Designing a minibinder against Immunity protein 22

The site on Immunity protein 22, from Bacillales, poses a mixed chemical problem. It combines a β-strand whose backbone offers hydrogen bonds, nonpolar side chains on that strand and a nearby helix, and a scattering of charged groups. A binder has to cover the greasy surface without stranding polar atoms away from water.

Target sequence: MINELKQWAIKYDIEKISLASFWLSFNNYIEEDSSEFREVFGDDFDHAFLTVNMESVALFLDKWNETKDNELLSYGFDYVVSYIPIVYKTKKIGLYKLLFTLEGEVFDDFFILE

Starting binder, 72 residues: QFDFEITIELLDDELDEDDFTFSTTETPDGDSLIYVYYDGELVAVLLIDEDGFAVVMIDGDYRDRLEFVITR

Backbone model:
Amino acid sequence: MINELKQWAIKYDIEKISLASFWLSFNNYIEEDSSEFREVFGDDFDHAFLTVNMESVALFLDKWNETKDNELLSYGFDYVVSYIPIVYKTKKIGLYKLLFTLEGEVFDDFFILE
Amino acid sequence: QFDFEITIELLDDELDEDDFTFSTTETPDGDSLIYVYYDGELVAVLLIDEDGFAVVMIDGDYRDRLEFVITR
């Protein structure tokens, strides 16, 4: 099962998509929330101190639920999440999550600052 | 080569993080198999390899009440 997930991630180029999506979200954050950006990163932000890598990929299976008609059980299908910790000056300051269908389509994302 | 950090984020304030326990074993392939219990009830199973690829199953009654975050 893990080997199949790895092959799936290679097939859909998940790492490249996830990093590209992170940078799009990060740039939008700079443009839309510039005052918050200055509070988190300071006036002397330096890209050289920012480290982002896809550290993990998790497949979430919905097979544990025998009754599939319960609409309270989140999405109701299997999905994949990629995780990109946001590290600035050696300190983890947040997390970017990107959610995929099993067909490789992005359907949600979360940009989280701690 | 580096241990993964697994964080449980509680989305339901009725859950107490002190009531979670973990049982970890290694598969023949060297992957980590982690059983997660809440108050003695099995609520999740995680299989994680050395490269940070994971398969996660969460009990349906808990799926909206907790979240796993897996990072290095």

All structures here are computer models, and their effects on binding are predicted, not measured. Each step changes the reference, meaning the best design so far. Substitutions are always in the binder, and target residues are identified as such.

Step 1. Ile48 to Trp is modeled as greatly impairing binding. Ile48, on the binder's fourth strand, only grazes target Ile2, and with Trp the complex has no reliable placement. So light a contact cannot explain the loss, though the bulky indole may crowd the interface or disturb the binder's own fold. The reference stays.

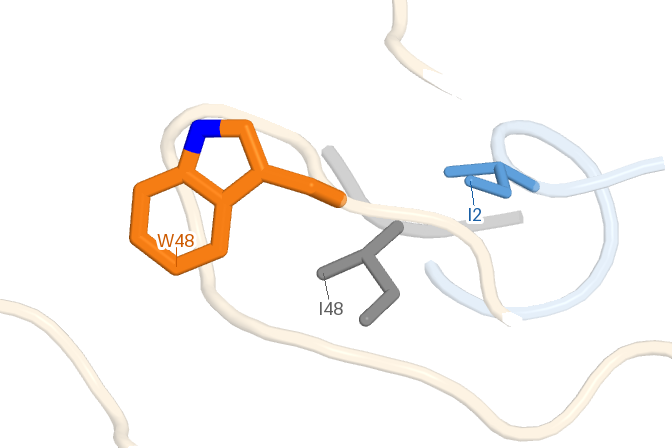
Ile48 to Trp near target Ile2, overlaid on the reference pose, with the old side chain gray, the new one orange and target residues blue. In every panel, a dashed line is a polar contact in that particular model; the description keeps to bonds found in a majority of the models.

Step 2. With Leu42 to Phe, Gly52 to Asn and Ile70 to Lys, predicted affinity comes out far behind the reference. Leu42 rests on target Trp64, Gly52 pairs its backbone with target Val57, and Ile70 both packs against and hydrogen-bonds to target Ser56. The variant has no dependable pose. Adding a side chain at the paired glycine or a charge at position 70 could be responsible, but neither is tested alone.

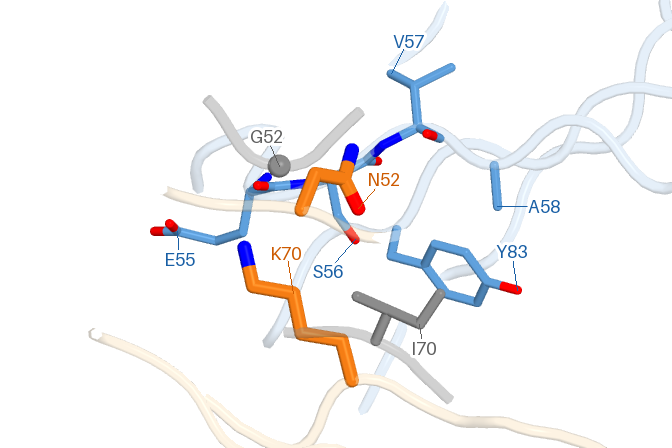
Ile70 to Lys and Gly52 to Asn, overlaid on the reference pose near target Ser56, Val57 and Tyr83.

Step 3. Asp31 to Tyr, Val55 to Phe and Arg72 to Tyr probably give looser binding than the reference. Tyr31 packs on target Ile2, which Asp barely reaches. On the fifth strand, Phe55 gains target Ile2 and Leu5 but gives up Leu61. Tyr72 trades a salt bridge with target Glu55 for a backbone hydrogen bond. The added nonpolar contact seemingly does not repay what is lost, and the set is dropped.

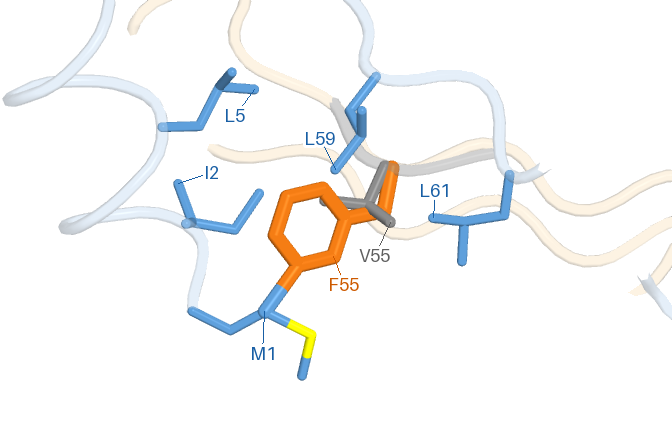
Val55 to Phe among target Met1, Ile2, Leu5, Leu59 and Leu61.

Step 4. Met57 to Leu is expected to leave the complex about as stable as before. Both side chains lie against target Leu61 and Trp64, so this patch apparently has no special need for methionine's sulfur or flexibility. The reference keeps Met.

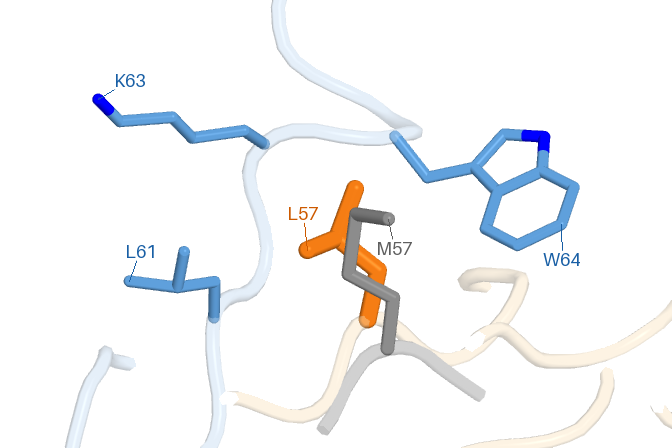
Met57 to Leu beside target Leu61 and Trp64.

Step 5. Leu47 to Met, Phe53 to Leu and Arg63 to Phe are predicted to be much worse than the reference. Leu47 covers target Ile2, Phe53 sits among target Leu5, Lys6, Ala9 and Val57, and Arg63 reaches from a loop to hydrogen-bond with target Ser74. No convincing complex emerges. The set removes a broad ring between helix and strand as well as a polar link, and either could matter.

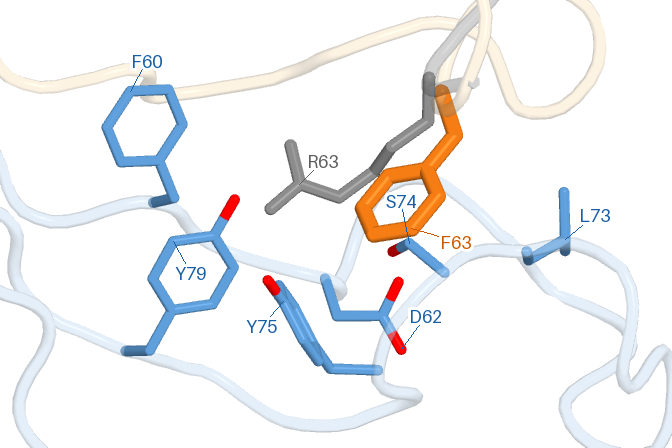
Arg63 to Phe, overlaid on the reference pose near target Phe60, Asp62 and Ser74.

Step 6. Leu42 to Met, Phe53 to Ile and Thr71 to Ile appear in the model to impair binding. Met42 keeps the contact with target Trp64, while Ile53 loses target Ala9 and picks up Ile2. Ile71 extends from target Pro85 to Tyr83 and Lys92, and binder Arg63 gains a hydrogen bond to the backbone of target Leu61. Despite these gains the set is not kept, perhaps because branched Ile fits the helix less well than a flat ring.

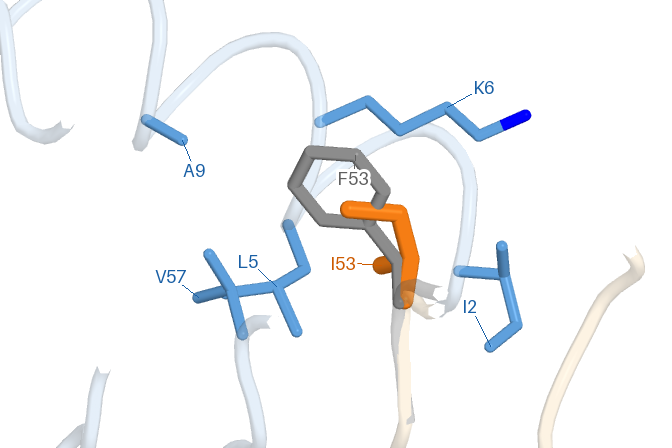
Phe53 to Ile among target Ile2, Leu5, Lys6, Ala9 and Val57.

Step 7. The computed affinity of the Glu67 to Ser variant comes out far ahead of the reference. Glu67, on the sixth strand, forms a salt bridge with target Lys97, whereas Ser only brushes target Phe60. Binder Glu9, on the first strand, takes over the bridge, and binder Val55 loses its packing on target Leu59. Lys97 may be better served by Glu9, or a small neutral residue may sit more comfortably beside Phe60. This variant becomes the reference.

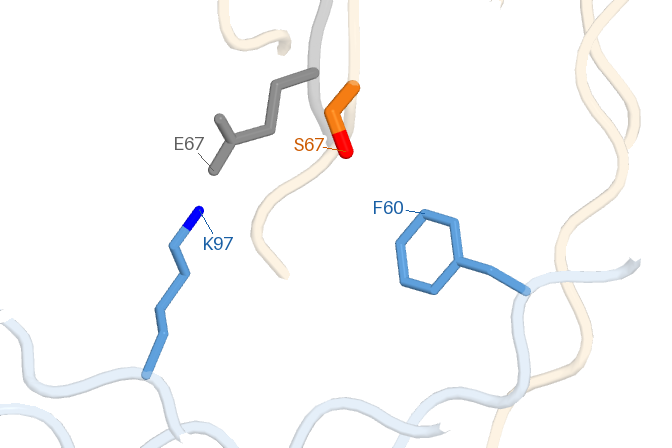
Glu67 to Ser near target Phe60 and Lys97.

Step 8. Leu47 to Ile, Asp49 to Met and Phe53 to Asp probably bind far more loosely than the reference. All three positions face the target helix, where Leu47 and Asp49 touch Ile2, Asp49 pairs with Lys6, and Phe53 covers Leu5. The model cannot place the variant with confidence. A carboxylate among nonpolar groups is costly to strip of water, and Met cannot form the salt bridge, so there are plausible causes at both 53 and 49.

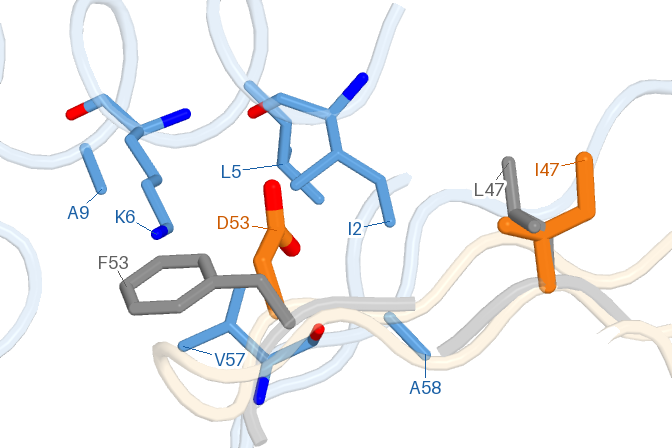
Phe53 to Asp and Leu47 to Ile, overlaid on the reference pose near target Ile2, Leu5, Lys6 and Val57.

Step 9. Phe4 to Tyr, Asp59 to Thr and Val69 to Ile are expected to strengthen the complex. Tyr4 loses the faint contact Phe has with target Glu55 and Ser56, and Thr59 only skims target Trp64, against which Asp packs. Ile69 keeps target Tyr83 and Leu95, while binder Ile70 stops packing on target Ser56. The contacts do not explain the gain, although fuller packing at 69 or removing a charge beside Trp64 might. All three substitutions enter the reference.

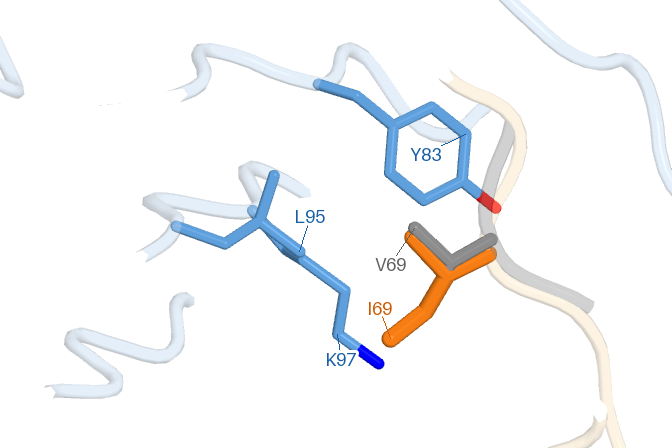
Val69 to Ile beside target Tyr83, Leu95 and Lys97.

Step 10. Ile48 to Val, Phe53 to Trp and Ala54 to Val are predicted to do worse than the reference. Val48 still grazes target Ile2, and Val54 preserves the backbone pairing with target Val57 and Leu59. Trp53 extends to target Ala9, but binder Asp51 loses its packing and salt bridge with target Lys6. The larger ring may disturb that charge pair, a loss that new contacts from binder Asp64 to target Leu73 and binder Ile70 to target Tyr83 seem not to offset.

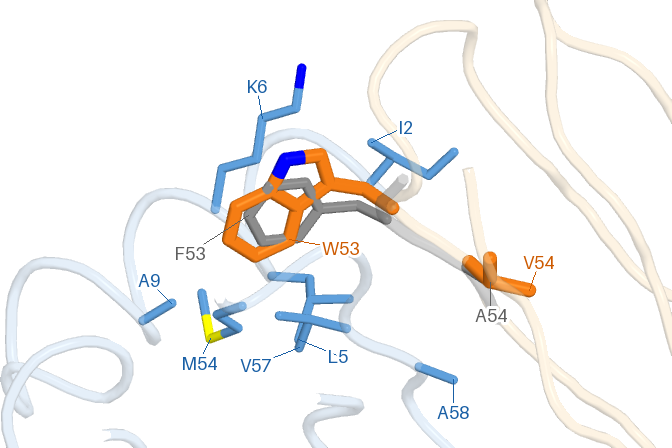
Phe53 to Trp and Ala54 to Val near target Leu5, Lys6, Ala9, Val57 and Ala58.

Step 11. Tyr35 to Arg, Leu47 to Val and Asp64 to Asn appear to leave modeled binding unaffected. Position 35 makes no lasting target contact with either side chain, and the shorter Val47 still covers target Ile2. Asn64 newly packs on target Ser74 and hydrogen-bonds to its backbone. An exposed hydrogen bond competes with water, which may be why no net benefit shows. The reference is unchanged.

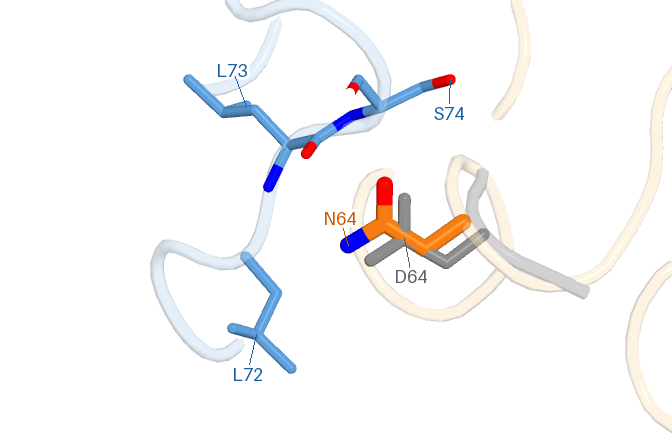
Asp64 to Asn beside target Leu72, Leu73 and Ser74.

Step 12. For Met57 to Ala, predicted affinity comes out even with the reference. Ala keeps target Trp64 but no longer reaches Leu61, while binder Arg63 and Asp64 settle against target Ser74 and Leu73, respectively. Together with step 4, this suggests that side-chain length matters little at 57. Met stays.

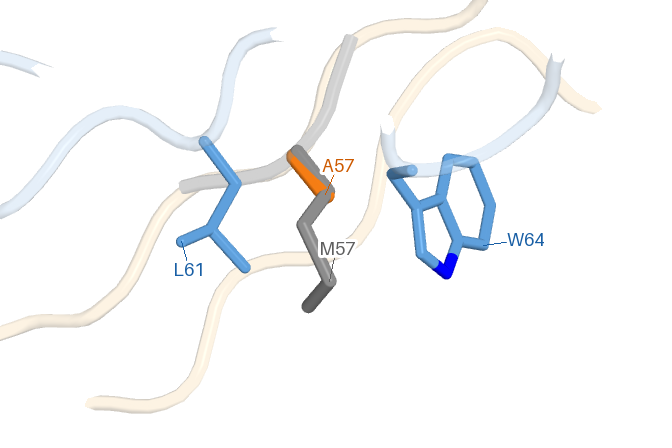
Met57 to Ala beside target Leu61 and Trp64.

Step 13. Asp49 to Glu, Arg63 to Ile and Ser67 to Leu probably make binding much looser. In the reference, Asp49 forms a salt bridge with target Lys6, Arg63 now forms one with target Asp62, and Ser67 lies just by target Phe60. The variant has no trustworthy pose. Glu keeps the charge but changes its reach, Ile cannot pair with Asp62, and Leu restores bulk at 67, so the cause remains open.

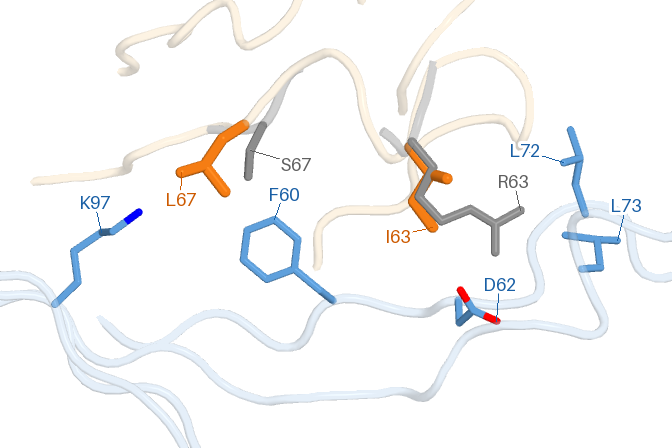
Arg63 to Ile and Ser67 to Leu, overlaid on the reference pose near target Phe60, Asp62 and Lys97.

Step 14. Phe53 to Tyr, Ala54 to Ser and Val56 to His are expected to weaken the complex greatly. In the reference, Phe53 meets the target helix, while Ala54 and Val56 pair with the target strand and cover its Ala58 and Phe60. The variant adopts a different pose, in which none of these positions holds a steady target contact. Making this largely nonpolar stretch more polar likely disfavors its burial.

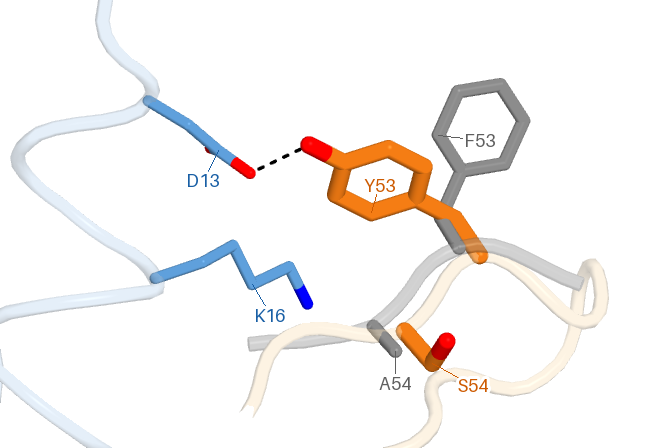
Phe53 to Tyr and Ala54 to Ser, with the old binder overlaid on the new pose near target Asp13 and Lys16.

Step 15. Gly60 to Asp is predicted to be equivalent to the reference. This loop glycine has no consistent target contact, and Asp only skirts target Asp62, Trp64 and Lys68, while binder Leu42 regains its packing on target Trp64. The carboxylate probably stays mostly in water, and the substitution is not adopted.

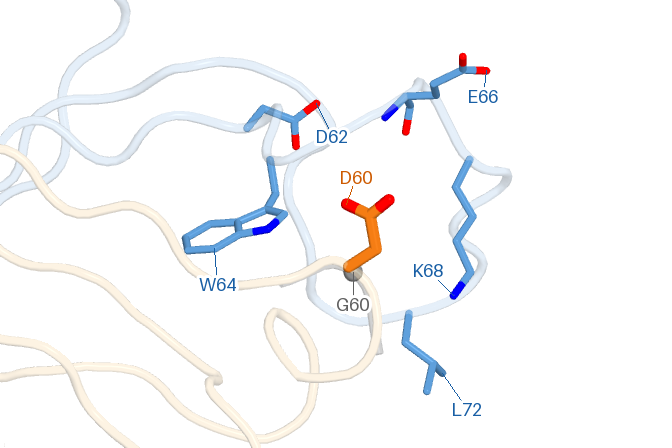
Gly60 to Asp near target Asp62, Trp64 and Lys68.

Step 16. Gly52 to Ser, Val56 to Ile and Ile58 to Val are modeled as impairing binding. The backbone pairing survives, with Ser52 adding contact to target Ser56 and Ile56 to target Ala58. Binder Ile70 also packs on target Ser56 and Tyr83. The shorter Val58, however, lets go of target Phe60. That uncovered ring, or crowding along the paired strands, may account for the decline.

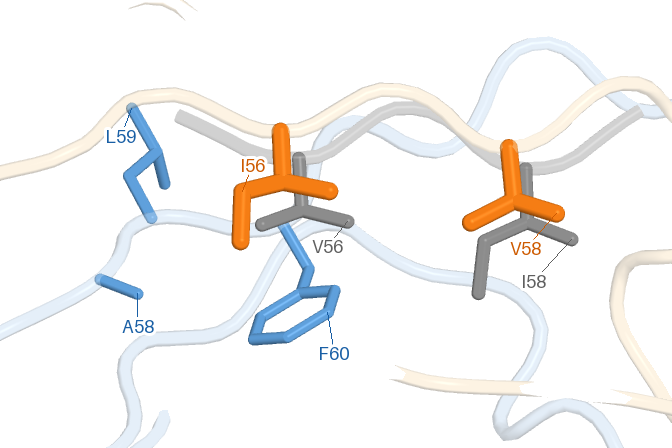
Val56 to Ile and Ile58 to Val along target Ala58, Leu59 and Phe60.

Step 17. The computed affinity of the Asp61 to Ser variant is level with the reference. Neither side chain at this loop position keeps contact with the target, so the charge seems dispensable. The reference retains Asp.

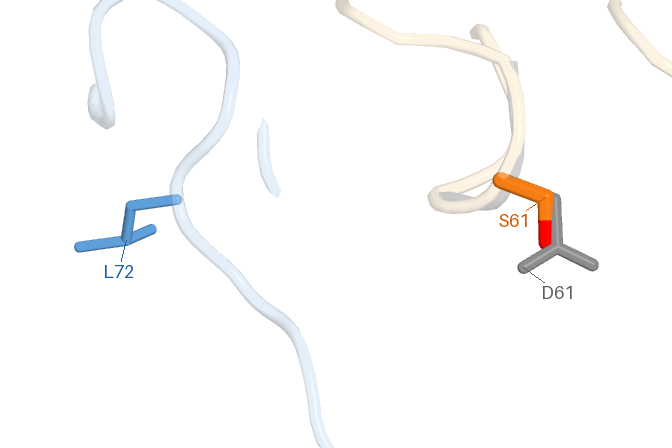
Asp61 to Ser near target Leu72.

Step 18. Asp49 to Asn, Ala54 to Ser and Phe68 to Met probably bind far more weakly than the reference. Asp49 pairs with target Lys6, Ala54 rests on target Ala58 within the strand pairing, and the backbone of Phe68 hydrogen-bonds to target Tyr83. No reliable pose is found. Neutralizing the acid or burying a hydroxyl could each be costly, and Met68 cannot be ruled out.

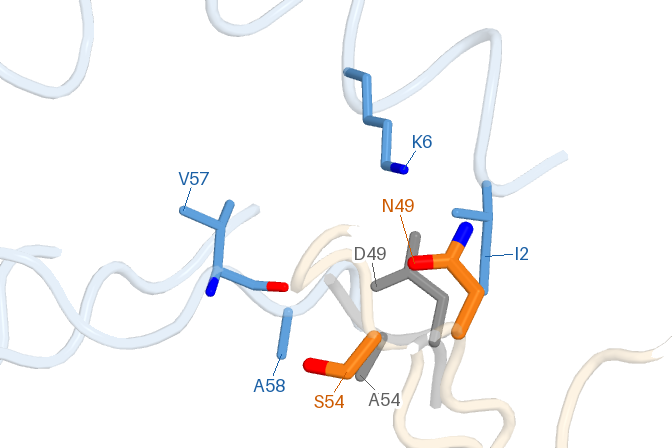
Ala54 to Ser and Asp49 to Asn, overlaid on the reference pose near target Ile2, Lys6, Val57 and Ala58.

The best design overall is the reference from step 9, carrying Glu67 to Ser, Phe4 to Tyr, Asp59 to Thr and Val69 to Ile. It is predicted to bind far better than the start, through a confidently modeled interface.

Final binder: QFDYEITIELLDDELDEDDFTFSTTETPDGDSLIYVYYDGELVAVLLIDEDGFAVVMITGDYRDRLSFIITR

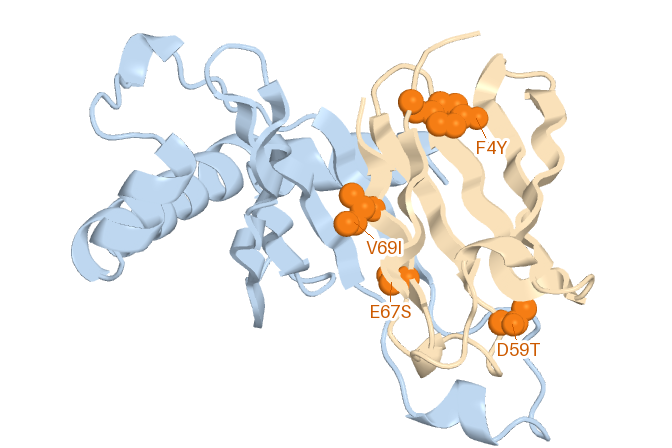
The whole final complex, with the target pale blue, the binder pale orange and side chains that differ from the start as orange spheres.

The predictions favor a binder that extends the target's sheet, with the backbones of Gly52, Ala54 and Val56 pairing to target Val57, Leu59 and Leu61. They favor small residues at 52 and 54 and nonpolar ones around them: Phe53 between the target's helix and strand, Val55 against target Met1 and Leu61, and Val56 and Ile58 over target Phe60. Binder Leu47 covers target Ile2, and binder Ile69 covers target Tyr83 and Leu95.

Around this core, the favored design pairs Asp49 and Asp51 with target Lys6, Arg63 with target Asp62, and Glu9 with target Lys97. Ser in place of Glu at 67 is the one predicted gain traced to a single substitution. Binder position 57 tolerates smaller nonpolar residues, and loop positions 60 and 61 accept the changes tried.

The predictions argue against Trp at 48 and, less directly, against polar side chains in the paired strand. Every variant replacing binder Phe53, Asp49 or Arg63 also fares worse, though always with other substitutions present, so these three are best kept while their individual contributions remain uncertain.